The binder covers a surface of short strands and loops on sodium channel regulatory subunit beta-3 from Salmonidae, where hydrophobic side chains lie among polar and acidic ones. It is a 93-residue helical minibinder, and its second helix supplies most of the starting contacts. All structures and binding effects described here come from computation, and none has been measured.

Target sequence, possibly a single domain: MIKQLLSSLLVFVLRVPHCHGGCAEVDSMTEAVAGESFLMVCISCKREEVQAHAKVDWHFRATGEEDYVSIFHYDHPHPNTLHEDFNDRLEWQGTMGSKDVQIGAVFIHNVTFNDTGTYGCTFQRTLFLPLDNEYITVEKEVELPVNDVSSIY

Starting binder: NEEEEEKEKKLEKIIKELKKLYKKNNVYGKFQKLYVILLFLRSYLFSKTEEGKKEKEKAKKDFFKFVEENEEEIKKYPEIYELIQEVAEILKQ

Folding the sequences together gives this model.
Amino acid sequence: MIKQLLSSLLVFVLRVPHCHGGCAEVDSMTEAVAGESFLMVCISCKREEVQAHAKVDWHFRATGEEDYVSIFHYDHPHPNTLHEDFNDRLEWQGTMGSKDVQIGAVFIHNVTFNDTGTYGCTFQRTLFLPLDNEYITVEKEVELPVNDVSSIY
Amino acid sequence: NEEEEEKEKKLEKIIKELKKLYKKNNVYGKFQKLYVILLFLRSYLFSKTEEGKKEKEKAKKDFFKFVEENEEEIKKYPEIYELIQEVAEILKQ
């Protein structure tokens, strides 16, 4: 019971702009254009000499909404779209040849104005250490504005 | 080691500079695949695990293939081309 509550509180904790226990970098185009594709990229920093497995989740909060909804989950080798609004529009572009997933890249195809909002990625990484496994969670956010034409240029 | 760490820092700096140039030239859509390849290189280039080394070799192959297939388009952006050549030199070592 208390462990479950602490896990929930840890997920709630701080969205820091700096890397904290891991790096996340997001590809931020100035905007997305309706009818085109947009590449979301989330990167987790690796501690390179330890065997690891990672799972990636993408979440979406539409402009004006308070809560995120889950839209995508990658658990090697299975990509899964989790929300009907994104069915058949999400394409995994991240790590596929290894369970040590460090690149959590996803195309959103055929972008619409309803895709405007904030996208969050979560890496759940298991490090296989000699004496005990270590579990690391990293989260990062990106804003995605969507327009009907390329802005100005 | 110190040599690998220096190359990793150099690659990280190049990727950050390329992001700025992609935005300045409005070429994210045109070079999105190359950007993803560069991220794979940063993540896996110095991996010690067998699985990570496979990702490294694939990313190196993908990089040179993309650059070869798109060289004339990349050359239209001299600052980008110069940084891509710096990446190529890191990978040849």

Each step makes one or more mutations in the template, the best binder so far, and is judged against it.

## Step 1: Positions 39, 40 and 47

What happens with isoleucine in place of Leu39, valine in place of Phe40 and histidine in place of Ser47? The binder's Leu39 rests on target Val41 and Ile43, Phe40 covers target Gly94, Thr95 and Ile103, and Ser47 grazes target Lys46.

The design ranks far worse, and no reliable pose emerges. Two β-branched side chains may suit the helix poorly and leave gaps, but no single mutation can be blamed.

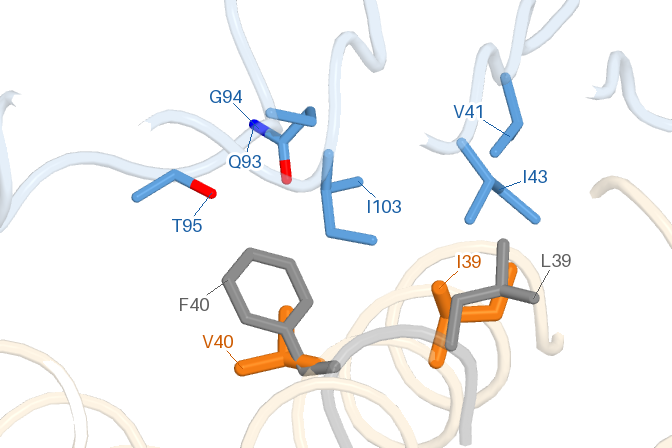
Isoleucine in place of Leu39 and valine in place of Phe40 near target Val41, Ile43 and Ile103, with old side chains gray, new ones orange and the target blue. The close-ups each come from a single predicted structure, whose polar contacts are dashed; some don't hold up in repeat predictions, and the text doesn't count them.

## Step 2: Position 43

The binder's Ser43 lies against target Gln102. How does phenylalanine fare in its place?

The ranking hardly moves, so the template stays. The ring adds contact with target Ile43 and Ile103, but the pose shifts and the binder's Tyr44 loses hydrogen bonds to the target backbone. Gains and losses may cancel.

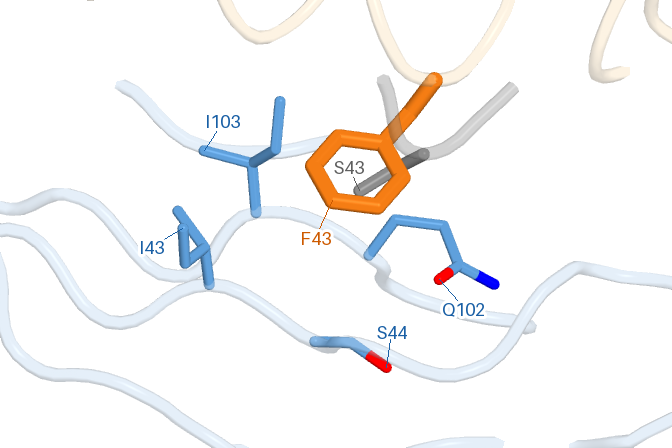
Phenylalanine in place of Ser43, with target Ile43, Gln102 and Ile103.

## Step 3: Position 55

Glu55, in the binder's third helix, touches target Thr95 and Gly97 and hydrogen-bonds to the backbone of Gly97 and Ser98. What does leucine do in its place?

Predicted affinity is essentially unchanged, and the mutation is dropped. Leucine cannot form those bonds and only brushes the loop, which suggests they contribute little here.

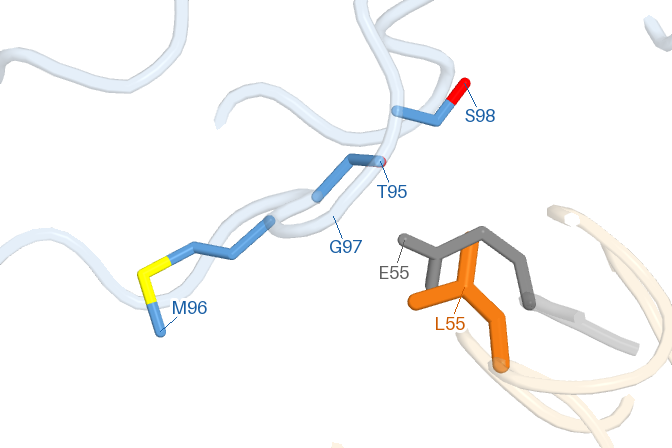
Leucine in place of Glu55, beside target Thr95, Met96, Gly97 and Ser98.

## Step 4: Positions 48, 84 and 92

What follows from glutamate in place of Lys48, valine in place of Ile84 and glutamate in place of Lys92? Of these binder residues, only Lys48 has a lasting contact, with target Glu49.

The design ranks about level, and the template stands. None of the new residues keeps in touch with the target, so the lysine's contact appears dispensable.

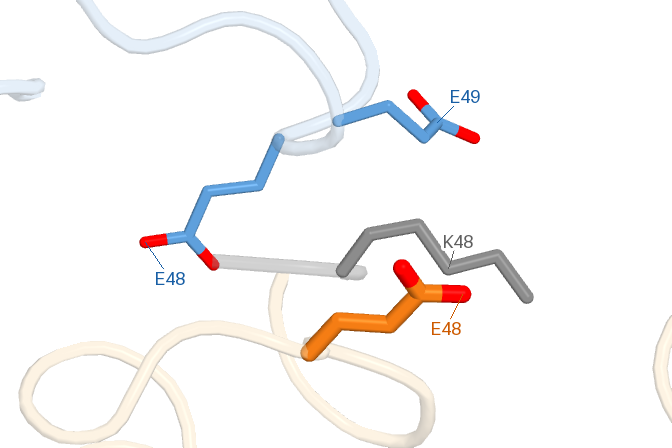
Glutamate in place of Lys48, with target Glu48 and Glu49.

## Step 5: Position 12

Does glutamine in place of Glu12 matter? This residue in the binder's first helix has no persistent target contact.

The predicted complex is about as stable as before, and the mutation is not kept. Glutamine also stays clear of the target, probably leaving the lost charge with little to affect.

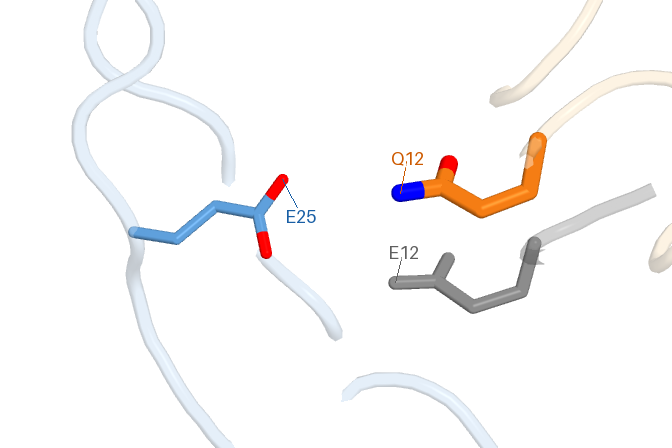
Glutamine in place of Glu12, with target Glu25.

## Step 6: Position 36

The binder's Val36 sits against target Leu39. What comes of leucine in its place?

Predicted affinity increases, and this design becomes the template. Leucine keeps the original contact and also reaches target Ala105. The longer side chain probably fills the hydrophobic space between these strands better, and leucine generally favors helices more than valine does.

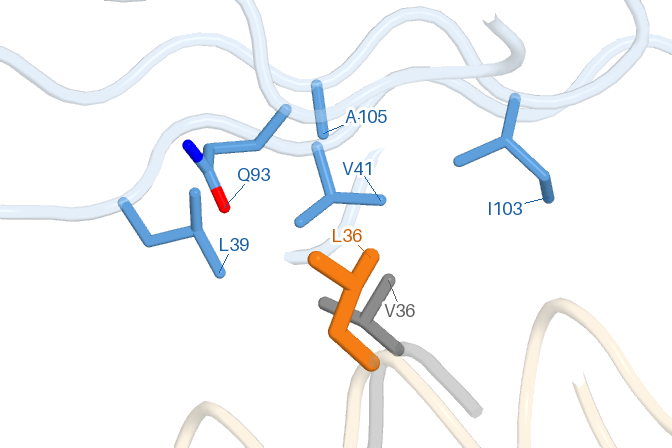
Leucine in place of Val36, among target Leu39, Val41, Ile103 and Ala105.

## Step 7: Positions 26, 36 and 40

How does the binder respond to proline in place of Asn26, isoleucine in place of Leu36 and histidine in place of Phe40? Asn26 skims target Ile152, Leu36 meets target Leu39 and Ala105, and Phe40 lies over target Gly94, Thr95 and Ile103.

The combination is predicted to stabilize the complex, and all three mutations carry forward. Pro26 settles against Ile152, and Ile36 keeps the leucine's partners. His40 retains Gly94 and Ile103 and hydrogen-bonds to the backbone of target Gln93, as phenylalanine's ring cannot. The binder's first helix also engages, with Leu18 on target Met29 and Tyr22 on target Thr30 and the Glu31 backbone. Any of these may help, and the credit cannot be divided.

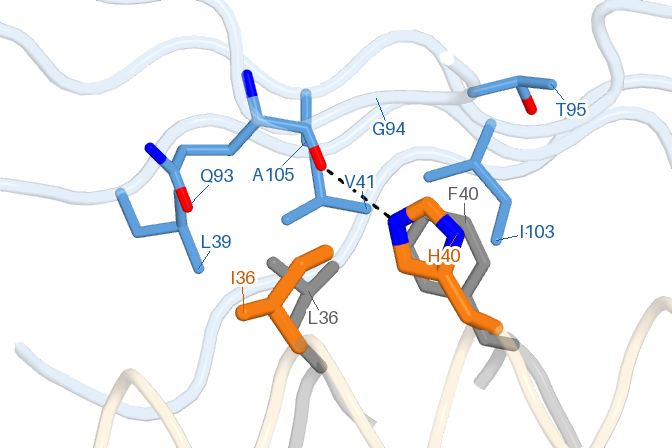
Isoleucine in place of Leu36 and histidine in place of Phe40, with target Leu39, Gln93, Ile103 and Ala105.

## Step 8: Positions 23, 35 and 40

What about tyrosine in place of Lys23, arginine in place of Tyr35 and phenylalanine in place of His40? Lys23 has no regular partner. Tyr35 hydrogen-bonds to target Asp27 and leans on target Ser28, Met29 and Leu39, while His40 bonds to the target's Gln93 backbone.

Predicted affinity decreases sharply, and the template is retained. Arg35 forms a salt bridge with Asp27 but abandons the tyrosine's other partners. Phe40 lacks the hydrogen bond, Tyr23 only grazes target Thr30, and the binder's Leu18 and Tyr22 lose contacts. The salt bridge seemingly cannot repay these combined losses.

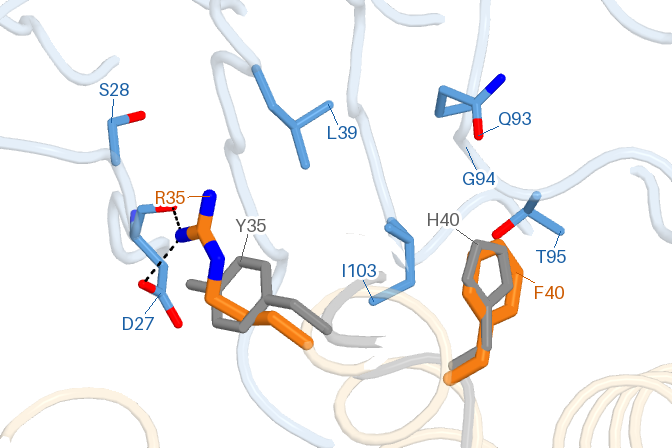
Arginine in place of Tyr35 and phenylalanine in place of His40, with target Asp27, Leu39, Gln93 and Ile103.

## Step 9: Positions 23, 36 and 55

Lys23 stands clear of the target, Ile36 contacts target Leu39 and Ala105, and Glu55 bonds to the target loop at Gly97 and Ser98. What results from glutamate in place of Lys23, tryptophan in place of Ile36 and threonine in place of Glu55?

This set ranks much worse and is discarded. Trp36 trades Ala105 for target Gln93 and Phe107, while the binder's nearby Gln32 and Lys33 lose hydrogen bonds. Thr55 scarcely reaches the loop, and Glu23 finds no partner. Since leucine at 55 is tolerated in step 3, crowding by tryptophan is a plausible but unisolated cause.

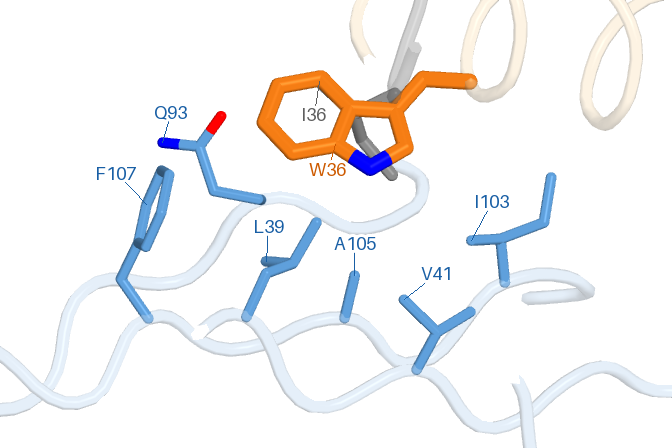
Tryptophan in place of Ile36, with target Leu39, Gln93, Ala105 and Phe107.

## Step 10: Positions 8, 31 and 44

What is the effect of lysine in place of Glu8, glutamine in place of Phe31 and tryptophan in place of Tyr44? Glu8 has no stable contact, and Phe31 just brushes target Met29. Tyr44 rests on target Thr95 and Gln102, hydrogen-bonding to Thr95 and the backbone of Asp100 and Gln102.

The mutations are predicted to destabilize the complex greatly, so none is kept. Trp44 preserves the packing without the hydrogen bonds, Lys8 and Gln31 make no lasting contact, and the binder's Leu18 leaves Met29. Either the missing hydroxyl at 44 or the missing ring at 31 could be responsible.

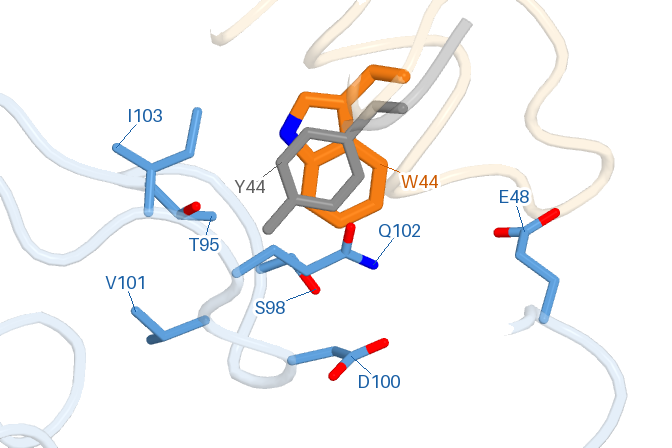
Tryptophan in place of Tyr44, with target Thr95, Asp100 and Gln102.

## Step 11: Position 43

In the current template, Ser43 touches target Ile103. What does phenylalanine in its place do in this setting?

The design ranks better and takes over as the template. Phe43 spans target Ile43 and Ile103, while the binder's Tyr44 gains Ile103 and its Lys58 gains target Met96. Unlike in step 2, the pose holds, perhaps because the intervening mutations let the ring cover both hydrophobic residues without displacing its neighbors.

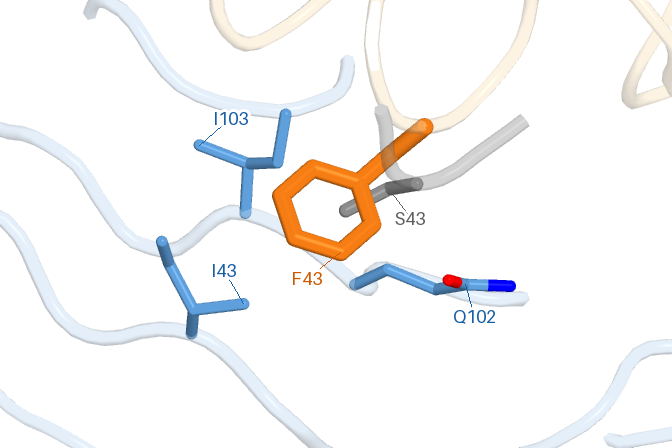
Phenylalanine in place of Ser43, near target Ile43, Gln102 and Ile103.

## Step 12: Positions 35, 43 and 55

Where do lysine in place of Tyr35, tyrosine in place of Phe43 and tyrosine in place of Glu55 lead? Tyr35 contacts target Asp27, Ser28, Met29 and Leu39, Phe43 covers target Ile43 and Ile103, and Glu55 bonds to the target's Met96 and Gly97 backbone.

Predicted affinity decreases steeply, leaving the template in place. Lys35 makes only a salt bridge to Asp27, Tyr43 exchanges both isoleucines for target Gln102, and Tyr55 rests on the loop without hydrogen bonds. The binder's first helix loses contacts with target Met29 and Thr30. The resemblance to step 8 casts suspicion on position 35, though the other mutations may contribute.

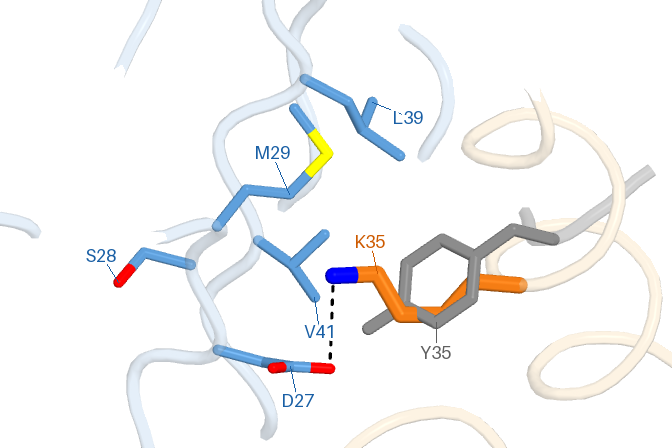
Lysine in place of Tyr35, with target Asp27, Ser28, Met29 and Leu39.

## Step 13: Positions 12, 43 and 45

Phe43 lies on target Ile43 and Ile103, whereas the binder's Glu12 and Leu45 have no consistent partners. What changes with aspartate in place of Glu12, threonine in place of Phe43 and tyrosine in place of Leu45?

The ranking is much the same, and the template continues. Thr43 contacts target Gln102 and Ile103, while Asp12 and Tyr45 stay off the target. Position 43 apparently does not require a ring, at least alongside these mutations.

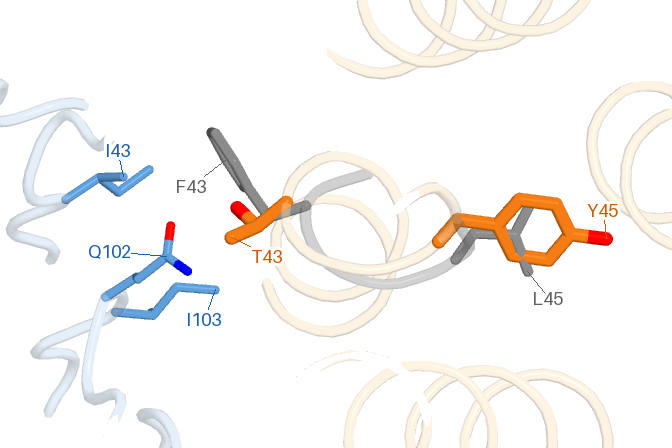
Threonine in place of Phe43 and tyrosine in place of Leu45, with target Ile43, Gln102 and Ile103.

## Step 14: Positions 36, 43 and 48

How do valine in place of Ile36, tryptophan in place of Phe43 and arginine in place of Lys48 fare together? Ile36 touches target Leu39, Gln93 and Ala105, Phe43 touches target Ile43 and Ile103, and Lys48 now has no regular partner.

There is no clear change in predicted affinity, and the set is not adopted. Val36 gives up Ala105, Trp43 adds target Gln102, and Arg48 forms a salt bridge with target Glu49. These gains may offset the shorter side chain at 36.

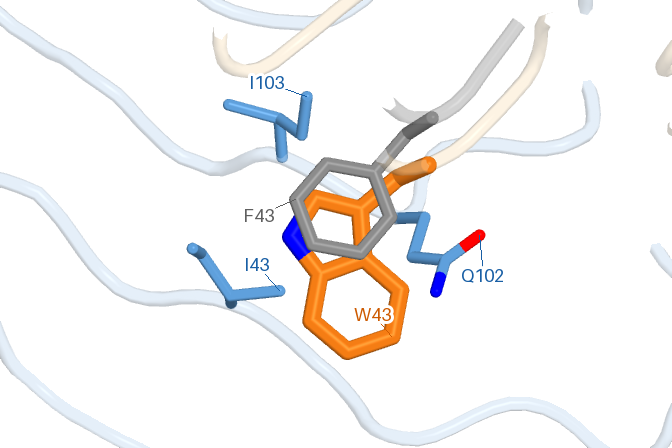
Tryptophan in place of Phe43, with target Ile43, Gln102 and Ile103.

## Step 15: Position 31

The binder's Phe31 makes only glancing contact with target Met29. What does leucine in its place bring?

It is predicted to destabilize the complex strongly and is set aside. Leu31 has no lasting target contact, and the binder's Leu18, Lys19 and Tyr22 lose packing against target Met29 and Thr30. The ring's own contact hardly explains so large an effect. It may instead brace the first helix, which would also fit the glutamine variant in step 10.

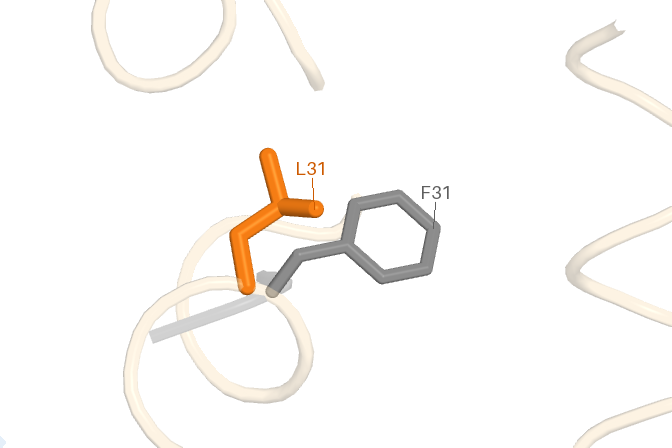
Leucine in place of Phe31, with the old binder laid onto the new pose and no target residue close enough to be drawn.

## Step 16: Position 35

What happens with asparagine in place of Tyr35, whose hydroxyl bonds to target Asp27 and whose ring meets target Ser28, Met29 and Leu39?

The design ranks far worse, and the template is unchanged. Asn35 only skims Asp27 and Leu39, the pose shifts, and the first helix again loses packing on target Met29 and Thr30. Together with the arginine and lysine variants, this suggests that a polar group cannot replace the ring's broad contact.

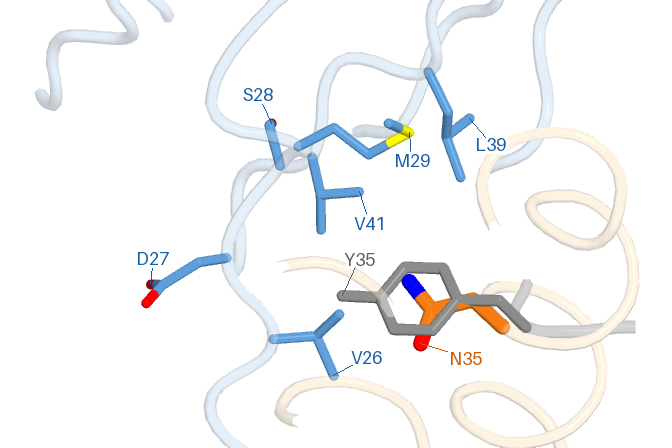
Asparagine in place of Tyr35, with target Asp27, Ser28, Met29 and Leu39.

## Step 17: Position 58

The binder's Lys58 lies along target Met96. What does tyrosine in its place change?

Predicted affinity holds roughly steady, so lysine stays. Tyr58 touches target Met96 and Gly97, while the binder's Tyr44 loses packing on target Gln102. Extra contact with this loop seems to add little overall.

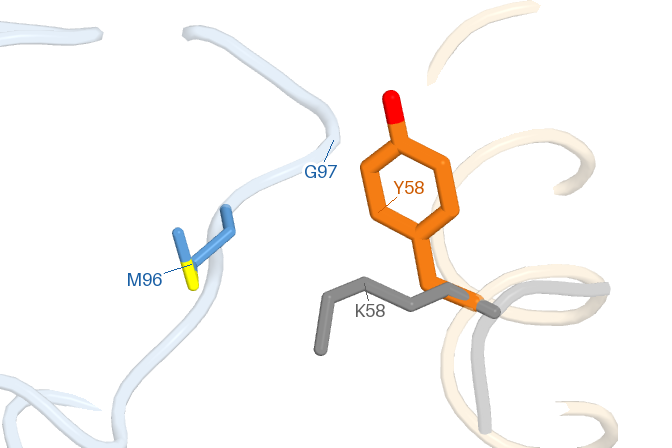
Tyrosine in place of Lys58, beside target Met96 and Gly97.

## What the target favors

The best design comes from step 11. It ranks far better than the start, has a confidently predicted interface, and differs by Pro26, Ile36, His40 and Phe43.

Final binder: NEEEEEKEKKLEKIIKELKKLYKKNPVYGKFQKLYIILLHLRFYLFSKTEEGKKEKEKAKKDFFKFVEENEEEIKKYPEIYELIQEVAEILKQ

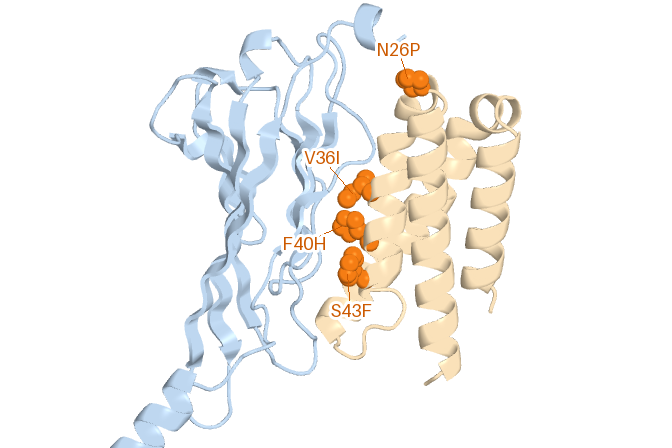
The whole final complex, with the target pale blue, the binder pale orange and side chains that differ from the start as orange spheres.

The predictions favor a binder whose second helix lays hydrophobic side chains across target Leu39, Val41, Ile43, Ile103 and Ala105. On the binder, that means leucine or isoleucine at 36, the original leucine at 39, and phenylalanine at 43, though the ring's benefit depends on its surroundings and threonine or tryptophan is tolerated there in combination. Histidine at 40 and tyrosine at 44 add hydrogen bonds near target Gln93 and Thr95, and proline at 26 meets target Ile152, but none of these three is tested alone.

The clearest predicted needs are the binder's Tyr35 and Phe31, which appear to keep its first helix against target Met29 and Thr30. The predictions argue against shrinking either ring and, less directly, against trading Tyr35 for a salt bridge or placing tryptophan at 36. Binder positions 12, 48, 55 and 58 each accept at least one substitution with little predicted effect.